Biochemist: The target is UPF0235 protein FJR47_04130 from Sulfurimonas: MKARDLECIFYEWDRDVLVLNILGTPAAKRDVIGKVRGNQLKVSVKAQPEGGRATDYMVSFLAKEFGVSASNIEVVYGRESIHKQLRIKAPKKLPKVIEYK

The starting nanobody, numbered sequentially like the target, is: QVQLVESGGGLVQAGGSLRLSCTASGRTLSNFAIAWFRQAPGKEREFLATVIWNDGDTYYMDSVKGRFTISRDKGKNTVYLQMDSLKPEDTAVYYCTAYQLGRYGREYWGQGTQVTVSS

The two are predicted to dock like this:
Amino acid sequence: MKARDLECIFYEWDRDVLVLNILGTPAAKRDVIGKVRGNQLKVSVKAQPEGGRATDYMVSFLAKEFGVSASNIEVVYGRESIHKQLRIKAPKKLPKVIEYK
Amino acid sequence: QVQLVESGGGLVQAGGSLRLSCTASGRTLSNFAIAWFRQAPGKEREFLATVIWNDGDTYYMDSVKGRFTISRDKGKNTVYLQMDSLKPEDTAVYYCTAYQLGRYGREYWGQGTQVTVSS
Repeated sequence: MKARDLECIFYEWDRDVLVLNILGTPAAKRDVIGKVRGNQLKVSVKAQPEGGRATDYMVSFLAKEFGVSASNIEVVYGRESIHKQLRIKAPKKLPKVIEYK
Repeated sequence: QVQLVESGGGLVQAGGSLRLSCTASGRTLSNFAIAWFRQAPGKEREFLATVIWNDGDTYYMDSVKGRFTISRDKGKNTVYLQMDSLKPEDTAVYYCTAYQLGRYGREYWGQGTQVTVSS
């Protein structure tokens, strides 16, 4: 594992809560958890960027991907921004780039 | 506690250029993402471009790619938005934002600076 992999820390565990830094891309062709870029995980969604609607759509998408209900995802900041921080309580599933704590 | 102050706005003719500055005070921007937004009257805020403070990595919306350049000067704790080939449609209030990427993240907004592009 190279230093570059360690420099891409886009998440942190706070006990059983996953804190996730996201670079959001609304109005995409597909809903997808993409690659890490900087200290953020790129997440694309089809929803249009209107107020917080793209964020609500993204939370629903991520709830399915992490195996939680949408109510277990808190938007810490960025409801109306591409830069978001989420707190995901007790996720049941994780993308490969995230290690269980 | 980060305070963001934008400057460099003003009146410019179409085709012209402006450079906006956003200076942070209170702390360094280590482990922050910094972005520019704009809001035209009667419209929602629009994200334009971002830079990751630590490594300088950038991202641009297609609407401004090729015309706008975001950069930072770590020594001055300042982020810039160089705006070239300006159009009347670029008329808006431009906001600097900062996003803390650590465990207890926070979002900071400047007060905005007016850019008016005359035809």

Structural biologist: Every structure here, and every gain, loss or tie in binding, is calculated rather than measured.

Biochemist: What does E107->R in the binder's CDR3 do?

Structural biologist: Predicted binding is greatly reduced. E107 lies against target Y77 and hydrogen-bonds to the backbone of target G78. A longer, positive arginine may suit neither contact, but the variant has no reliable placement to inspect.

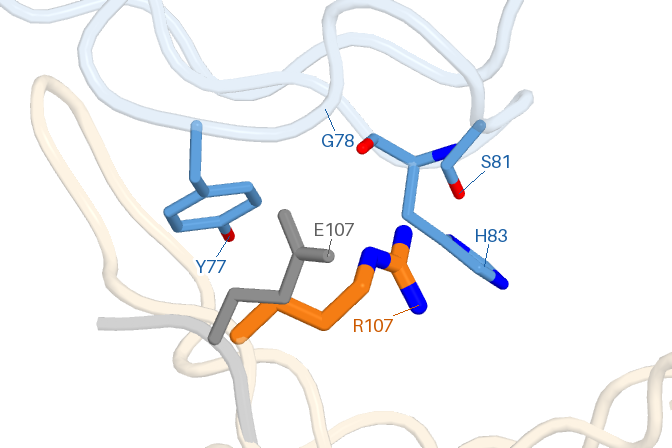
Binder E107->R, overlaid on the template pose near target Y77, G78, S81 and H83, with the old side chain gray, the new orange and target residues blue. Each close-up shows one of several predicted models, with close polar atoms joined by dashes; a bond that most other predictions lack is treated as absent in the text.

Biochemist: And L29->S + S30->G in CDR1 + N54->I in CDR2?

Structural biologist: Predicted binding improves, making this the template. Positions 29 and 30 have no consistent target contact before or after, and I54 loses asparagine's faint touch on target N39. Binder F47 gains packing against target H83, so the benefit may be indirect, and no single substitution can be credited.

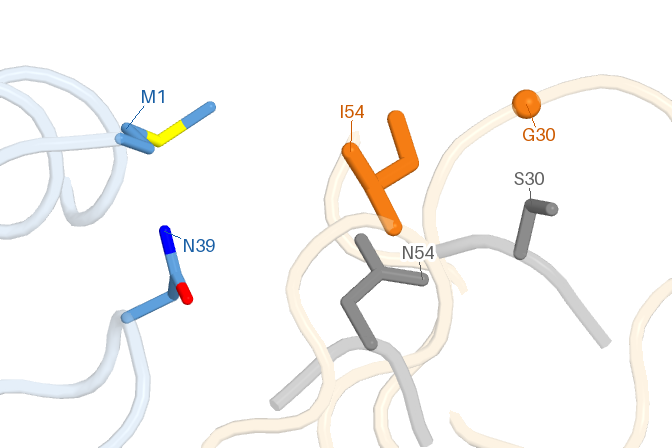
Binder N54->I and S30->G, with target M1 and N39.

Biochemist: What about G102->W + Y104->H + R106->P in CDR3?

Structural biologist: The calculation strongly disfavors it and finds no dependable pose. G102 makes a backbone hydrogen bond to target Q85, while the other two only graze the target. Tryptophan's bulk or proline's rigidity could distort the loop.

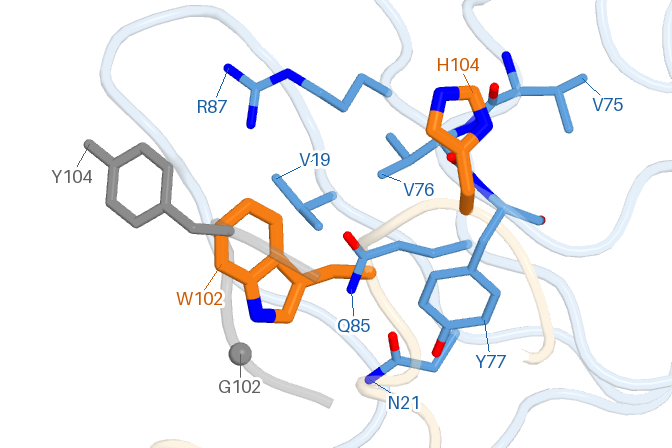
Binder G102->W and Y104->H on the template pose, near target Y77, Q85 and R87.

Biochemist: How does D57->Q + T58->V in CDR2 fare?

Structural biologist: Predicted binding falls sharply, and the placement becomes uncertain. Both original residues engage target R37, D57 by a salt bridge and T58 through its backbone. Glutamine removes the charge and valine a hydroxyl, but their effects cannot be separated.

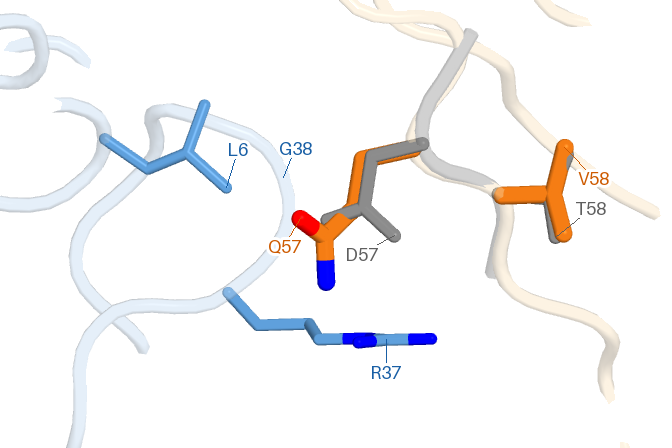
Binder D57->Q and T58->V on the template pose, near target R37 and G38.

Biochemist: And N31->I alone, in CDR1?

Structural biologist: It is strongly favored and becomes the template. N31 only brushes target N39, and isoleucine makes no lasting contact, but the pose shifts. Binder F32 now packs against target Q40 and H83, and binder F37 against target E80. Binder F47 leaves target H83, and backbone hydrogen bonds from binder T58 and L101 disappear. The gain plausibly comes from reseating those aromatic rings.

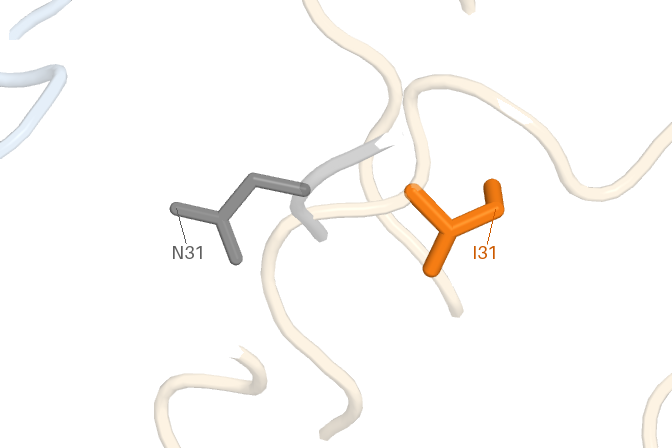
Binder N31->I, with the old binder overlaid on the new pose.

Biochemist: What follows from Y59->F in CDR2 + Y99->V in CDR3?

Structural biologist: A large reduction in predicted binding. F59 keeps tyrosine's packing against target L23 and I82. Y99, however, lies against target Y77, S81 and H83 and hydrogen-bonds to S81, whereas the small valine reaches only Y77. Other contacts rearrange too, but losing that ring and hydroxyl is the likelier cause.

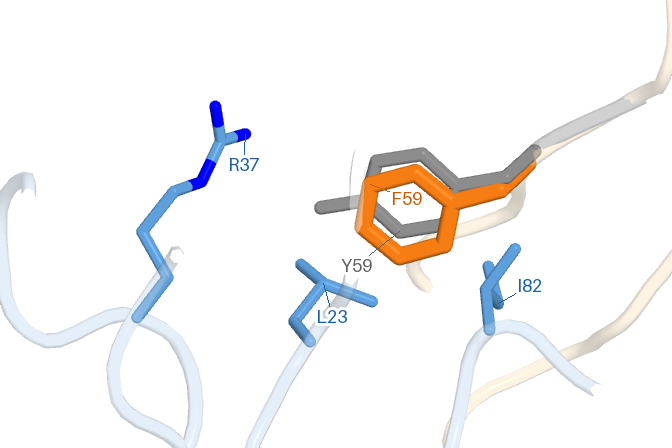
Binder Y59->F, with target L23, R37 and I82.

Biochemist: What about A33->S in CDR1 + Q100->L + E107->I in CDR3?

Structural biologist: The set is heavily disfavored, with no trustworthy pose. A33 rests against target H83, while E107 packs against target Y77 and Q100 skims it. Added polarity beside the histidine could be costly, as could replacing E107, now changed in two disfavored variants.

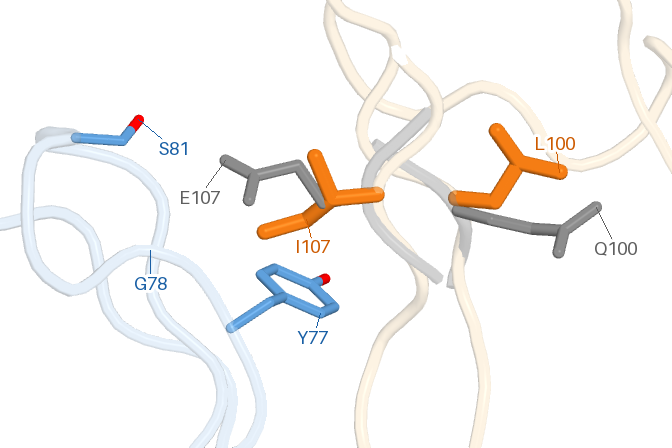
Binder E107->I and Q100->L on the template pose, near target Y77, G78 and S81.

Biochemist: And T50->A + D57->S + Y59->S, all in CDR2?

Structural biologist: Predicted binding is much reduced, and no convincing complex emerges. T50 packs against target I82 and H83 and hydrogen-bonds to H83, D57 pairs with target R37, and Y59 covers target L23 and I82. Shrinking all three probably strips away too much contact.

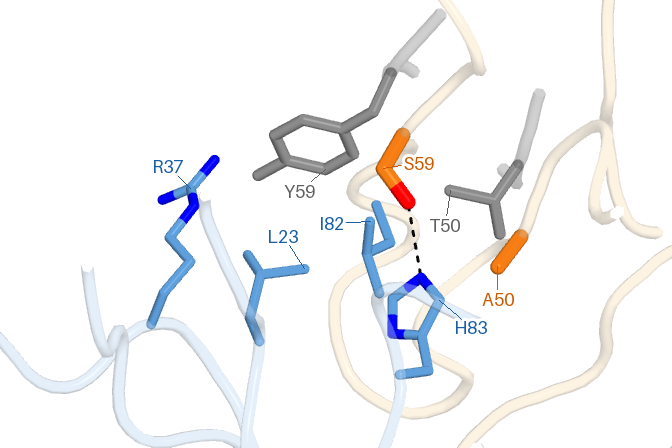
Binder Y59->S and T50->A, with target L23, R37, I82 and H83.

Biochemist: How does Y104->R + R106->K in CDR3 come out?

Structural biologist: The calculation favors it, so it is the new template. Y104 has no stable contact, whereas R104 forms a salt bridge with target E74 and packs against target R87, despite their like charges. Binder R103 adds a backbone hydrogen bond to R87. Position 106 just grazes target Y77 either way, making R104 the likelier contributor, though it is not isolated.

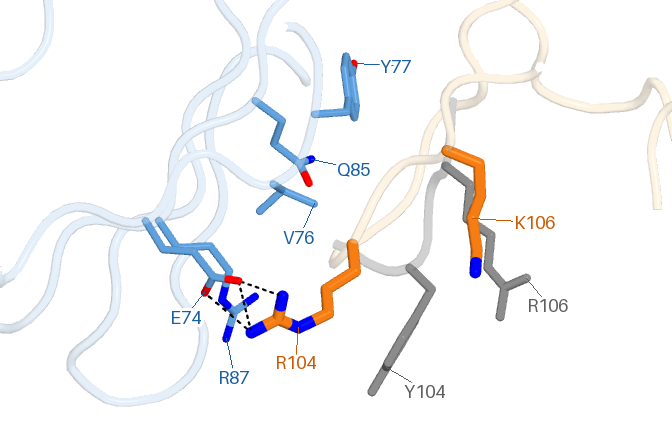
Binder Y104->R and R106->K, with target E74, V76, Y77, Q85 and R87.

Biochemist: What does T50->Y + I52->L do in CDR2?

Structural biologist: It greatly reduces predicted binding and leaves the pose unresolved. Tyrosine may be too large for threonine's place against target I82 and H83. I52 only lightly touches target Q40 and H83, though leucine's different branching could also matter.

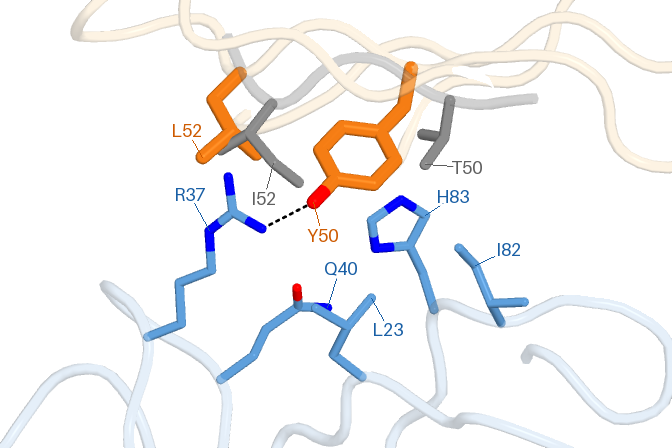
Binder T50->Y and I52->L, with target Q40, I82 and H83.

Biochemist: And F32->Q in CDR1 + G105->E in CDR3?

Structural biologist: That pair is strongly disfavored, without a credible placement. F32 packs against target N39 and Q40, and the G105 backbone hydrogen-bonds to target Q85. Losing the ring or burdening the glycine position with a charged side chain could each be responsible.

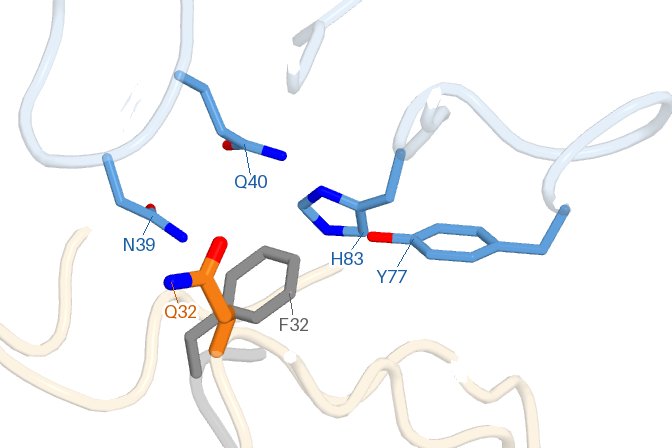
Binder F32->Q on the template pose, near target N39, Q40, Y77 and H83.

Biochemist: What about S29->L in CDR1 + R104->F + K106->R in CDR3?

Structural biologist: Predicted binding drops a long way. The reversions at 29 and 106 leave their own contacts as they are. Phenylalanine, though, loses arginine's bridge to target E74 and packing on target R87, and binder R103 loses its bond to R87. Binder Q100 gains a backbone bond to target Y77, apparently too little to compensate.

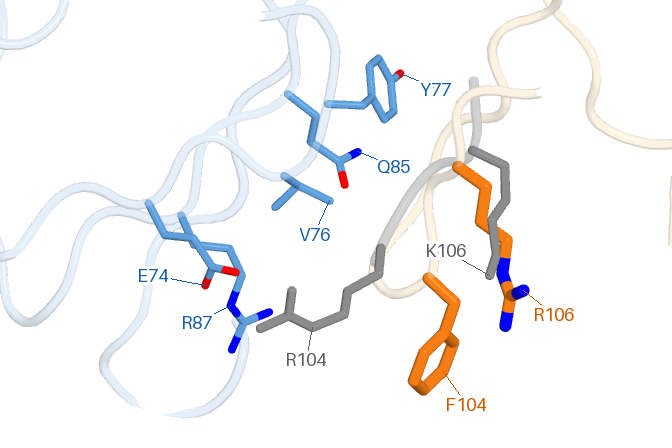
Binder R104->F and K106->R, with target E74, V76, Y77, Q85 and R87.

Biochemist: What happens with D57->N alone, in CDR2?

Structural biologist: Predicted binding is essentially unchanged, and the template stays. The salt bridge to target R37 goes, but binder D55 also pairs with that arginine and may suffice. Losing this charge alone therefore may not explain the earlier disfavored sets involving D57.

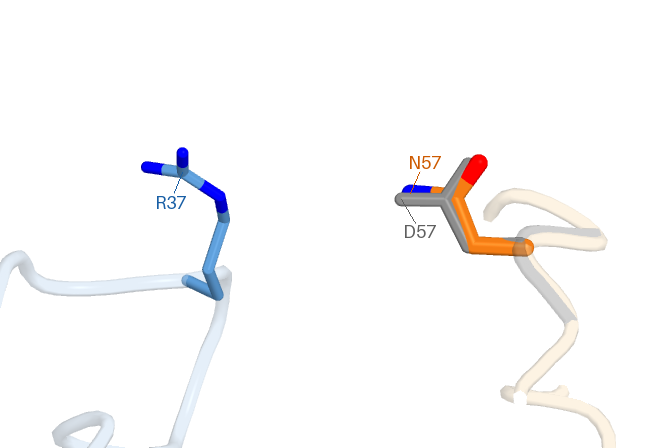
Binder D57->N, with target R37.

Biochemist: And D55->L in the same loop?

Structural biologist: The calculation is about neutral, so the template keeps D55. Leucine trades the salt bridge for packing against target R37, with binder D57 still present. Either aspartate seems dispensable while the other remains.

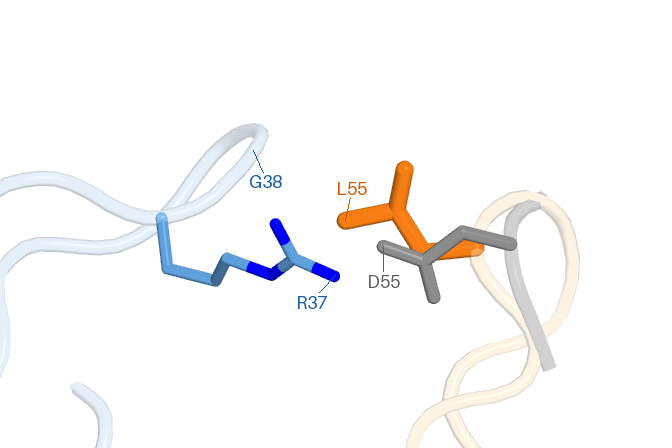
Binder D55->L, with target R37 and G38.

Biochemist: How about T50->N, also in CDR2?

Structural biologist: Predicted binding is reduced. Asparagine hydrogen-bonds to target Y77, S81 and H83, but in a different pose and without threonine's packing against I82 and H83. A snug fit appears to matter more here than extra polar bonds.

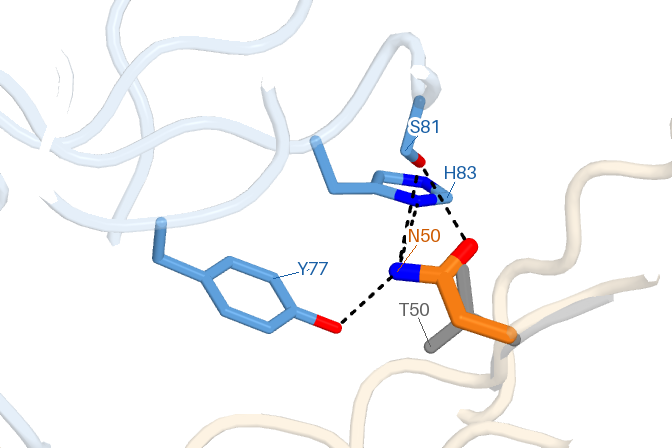
Binder T50->N near target Y77, S81 and H83, with the old binder overlaid on the new pose.

Biochemist: And A33->N in CDR1?

Structural biologist: It is strongly disfavored. Asparagine keeps alanine's packing against target H83 and adds hydrogen bonds to it and to target Q40. Yet in the framework, binder F37 and R45 lose target E80, and binder E44 loses its bond to target G51. The larger side chain may lever that face away.

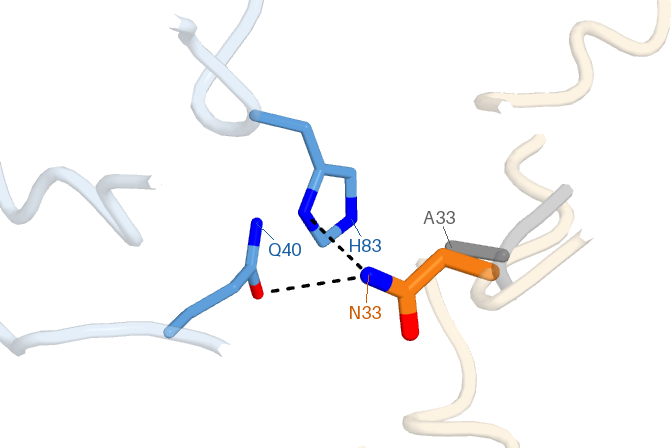
Binder A33->N, with target Q40 and H83.

Biochemist: Which design is best overall?

Structural biologist: The one carrying L29->S + S30->G + N31->I + N54->I + Y104->R + R106->K. Its predicted binding is greatly improved over the start, and its interface is modelled with confidence: QVQLVESGGGLVQAGGSLRLSCTASGRTSGIFAIAWFRQAPGKEREFLATVIWIDGDTYYMDSVKGRFTISRDKGKNTVYLQMDSLKPEDTAVYYCTAYQLGRRGKEYWGQGTQVTVSS

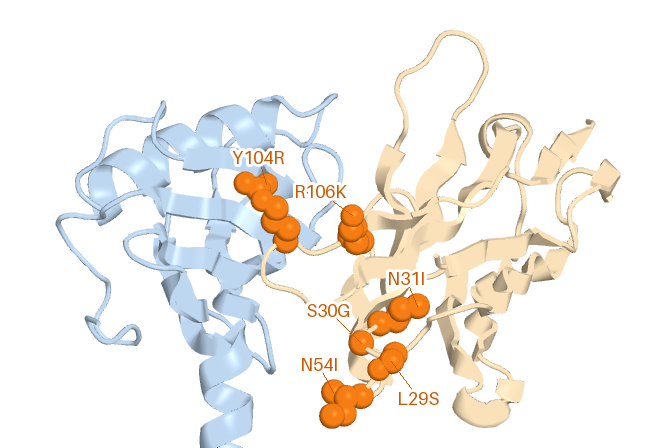
The whole final complex, with the target pale blue, the binder pale orange and side chains differing from the start as orange spheres.

Biochemist: So what does this target want from a binder?

Structural biologist: The predictions favor close packing around target Y77, S81, I82 and H83. Binder A33 and T50 fit there as compact side chains, surrounded by aromatic F37, F47, Y59 and Y99, with F32 against target N39 and Q40. Isoleucine is preferred to asparagine at binder 31, apparently for its effect on the pose.

Around that core, they favor complementary charges: binder R104 for target E74, binder R103 for target E12 and D14, and binder E44 and R45 for target R53 and E80. Target R37 tolerates losing either binder D55 or D57, but losing both is untested. Binder E107 is worth keeping beside target Y77, as are G102 and G105, whose backbones bond to target Q85, although those glycines are changed only in combinations.

The calculations argue against arginine at binder 107 and larger side chains at 33 or 50, even ones that add hydrogen bonds. Less directly, they also discourage giving up the rings at 32 and 99 or the positive charge at 104.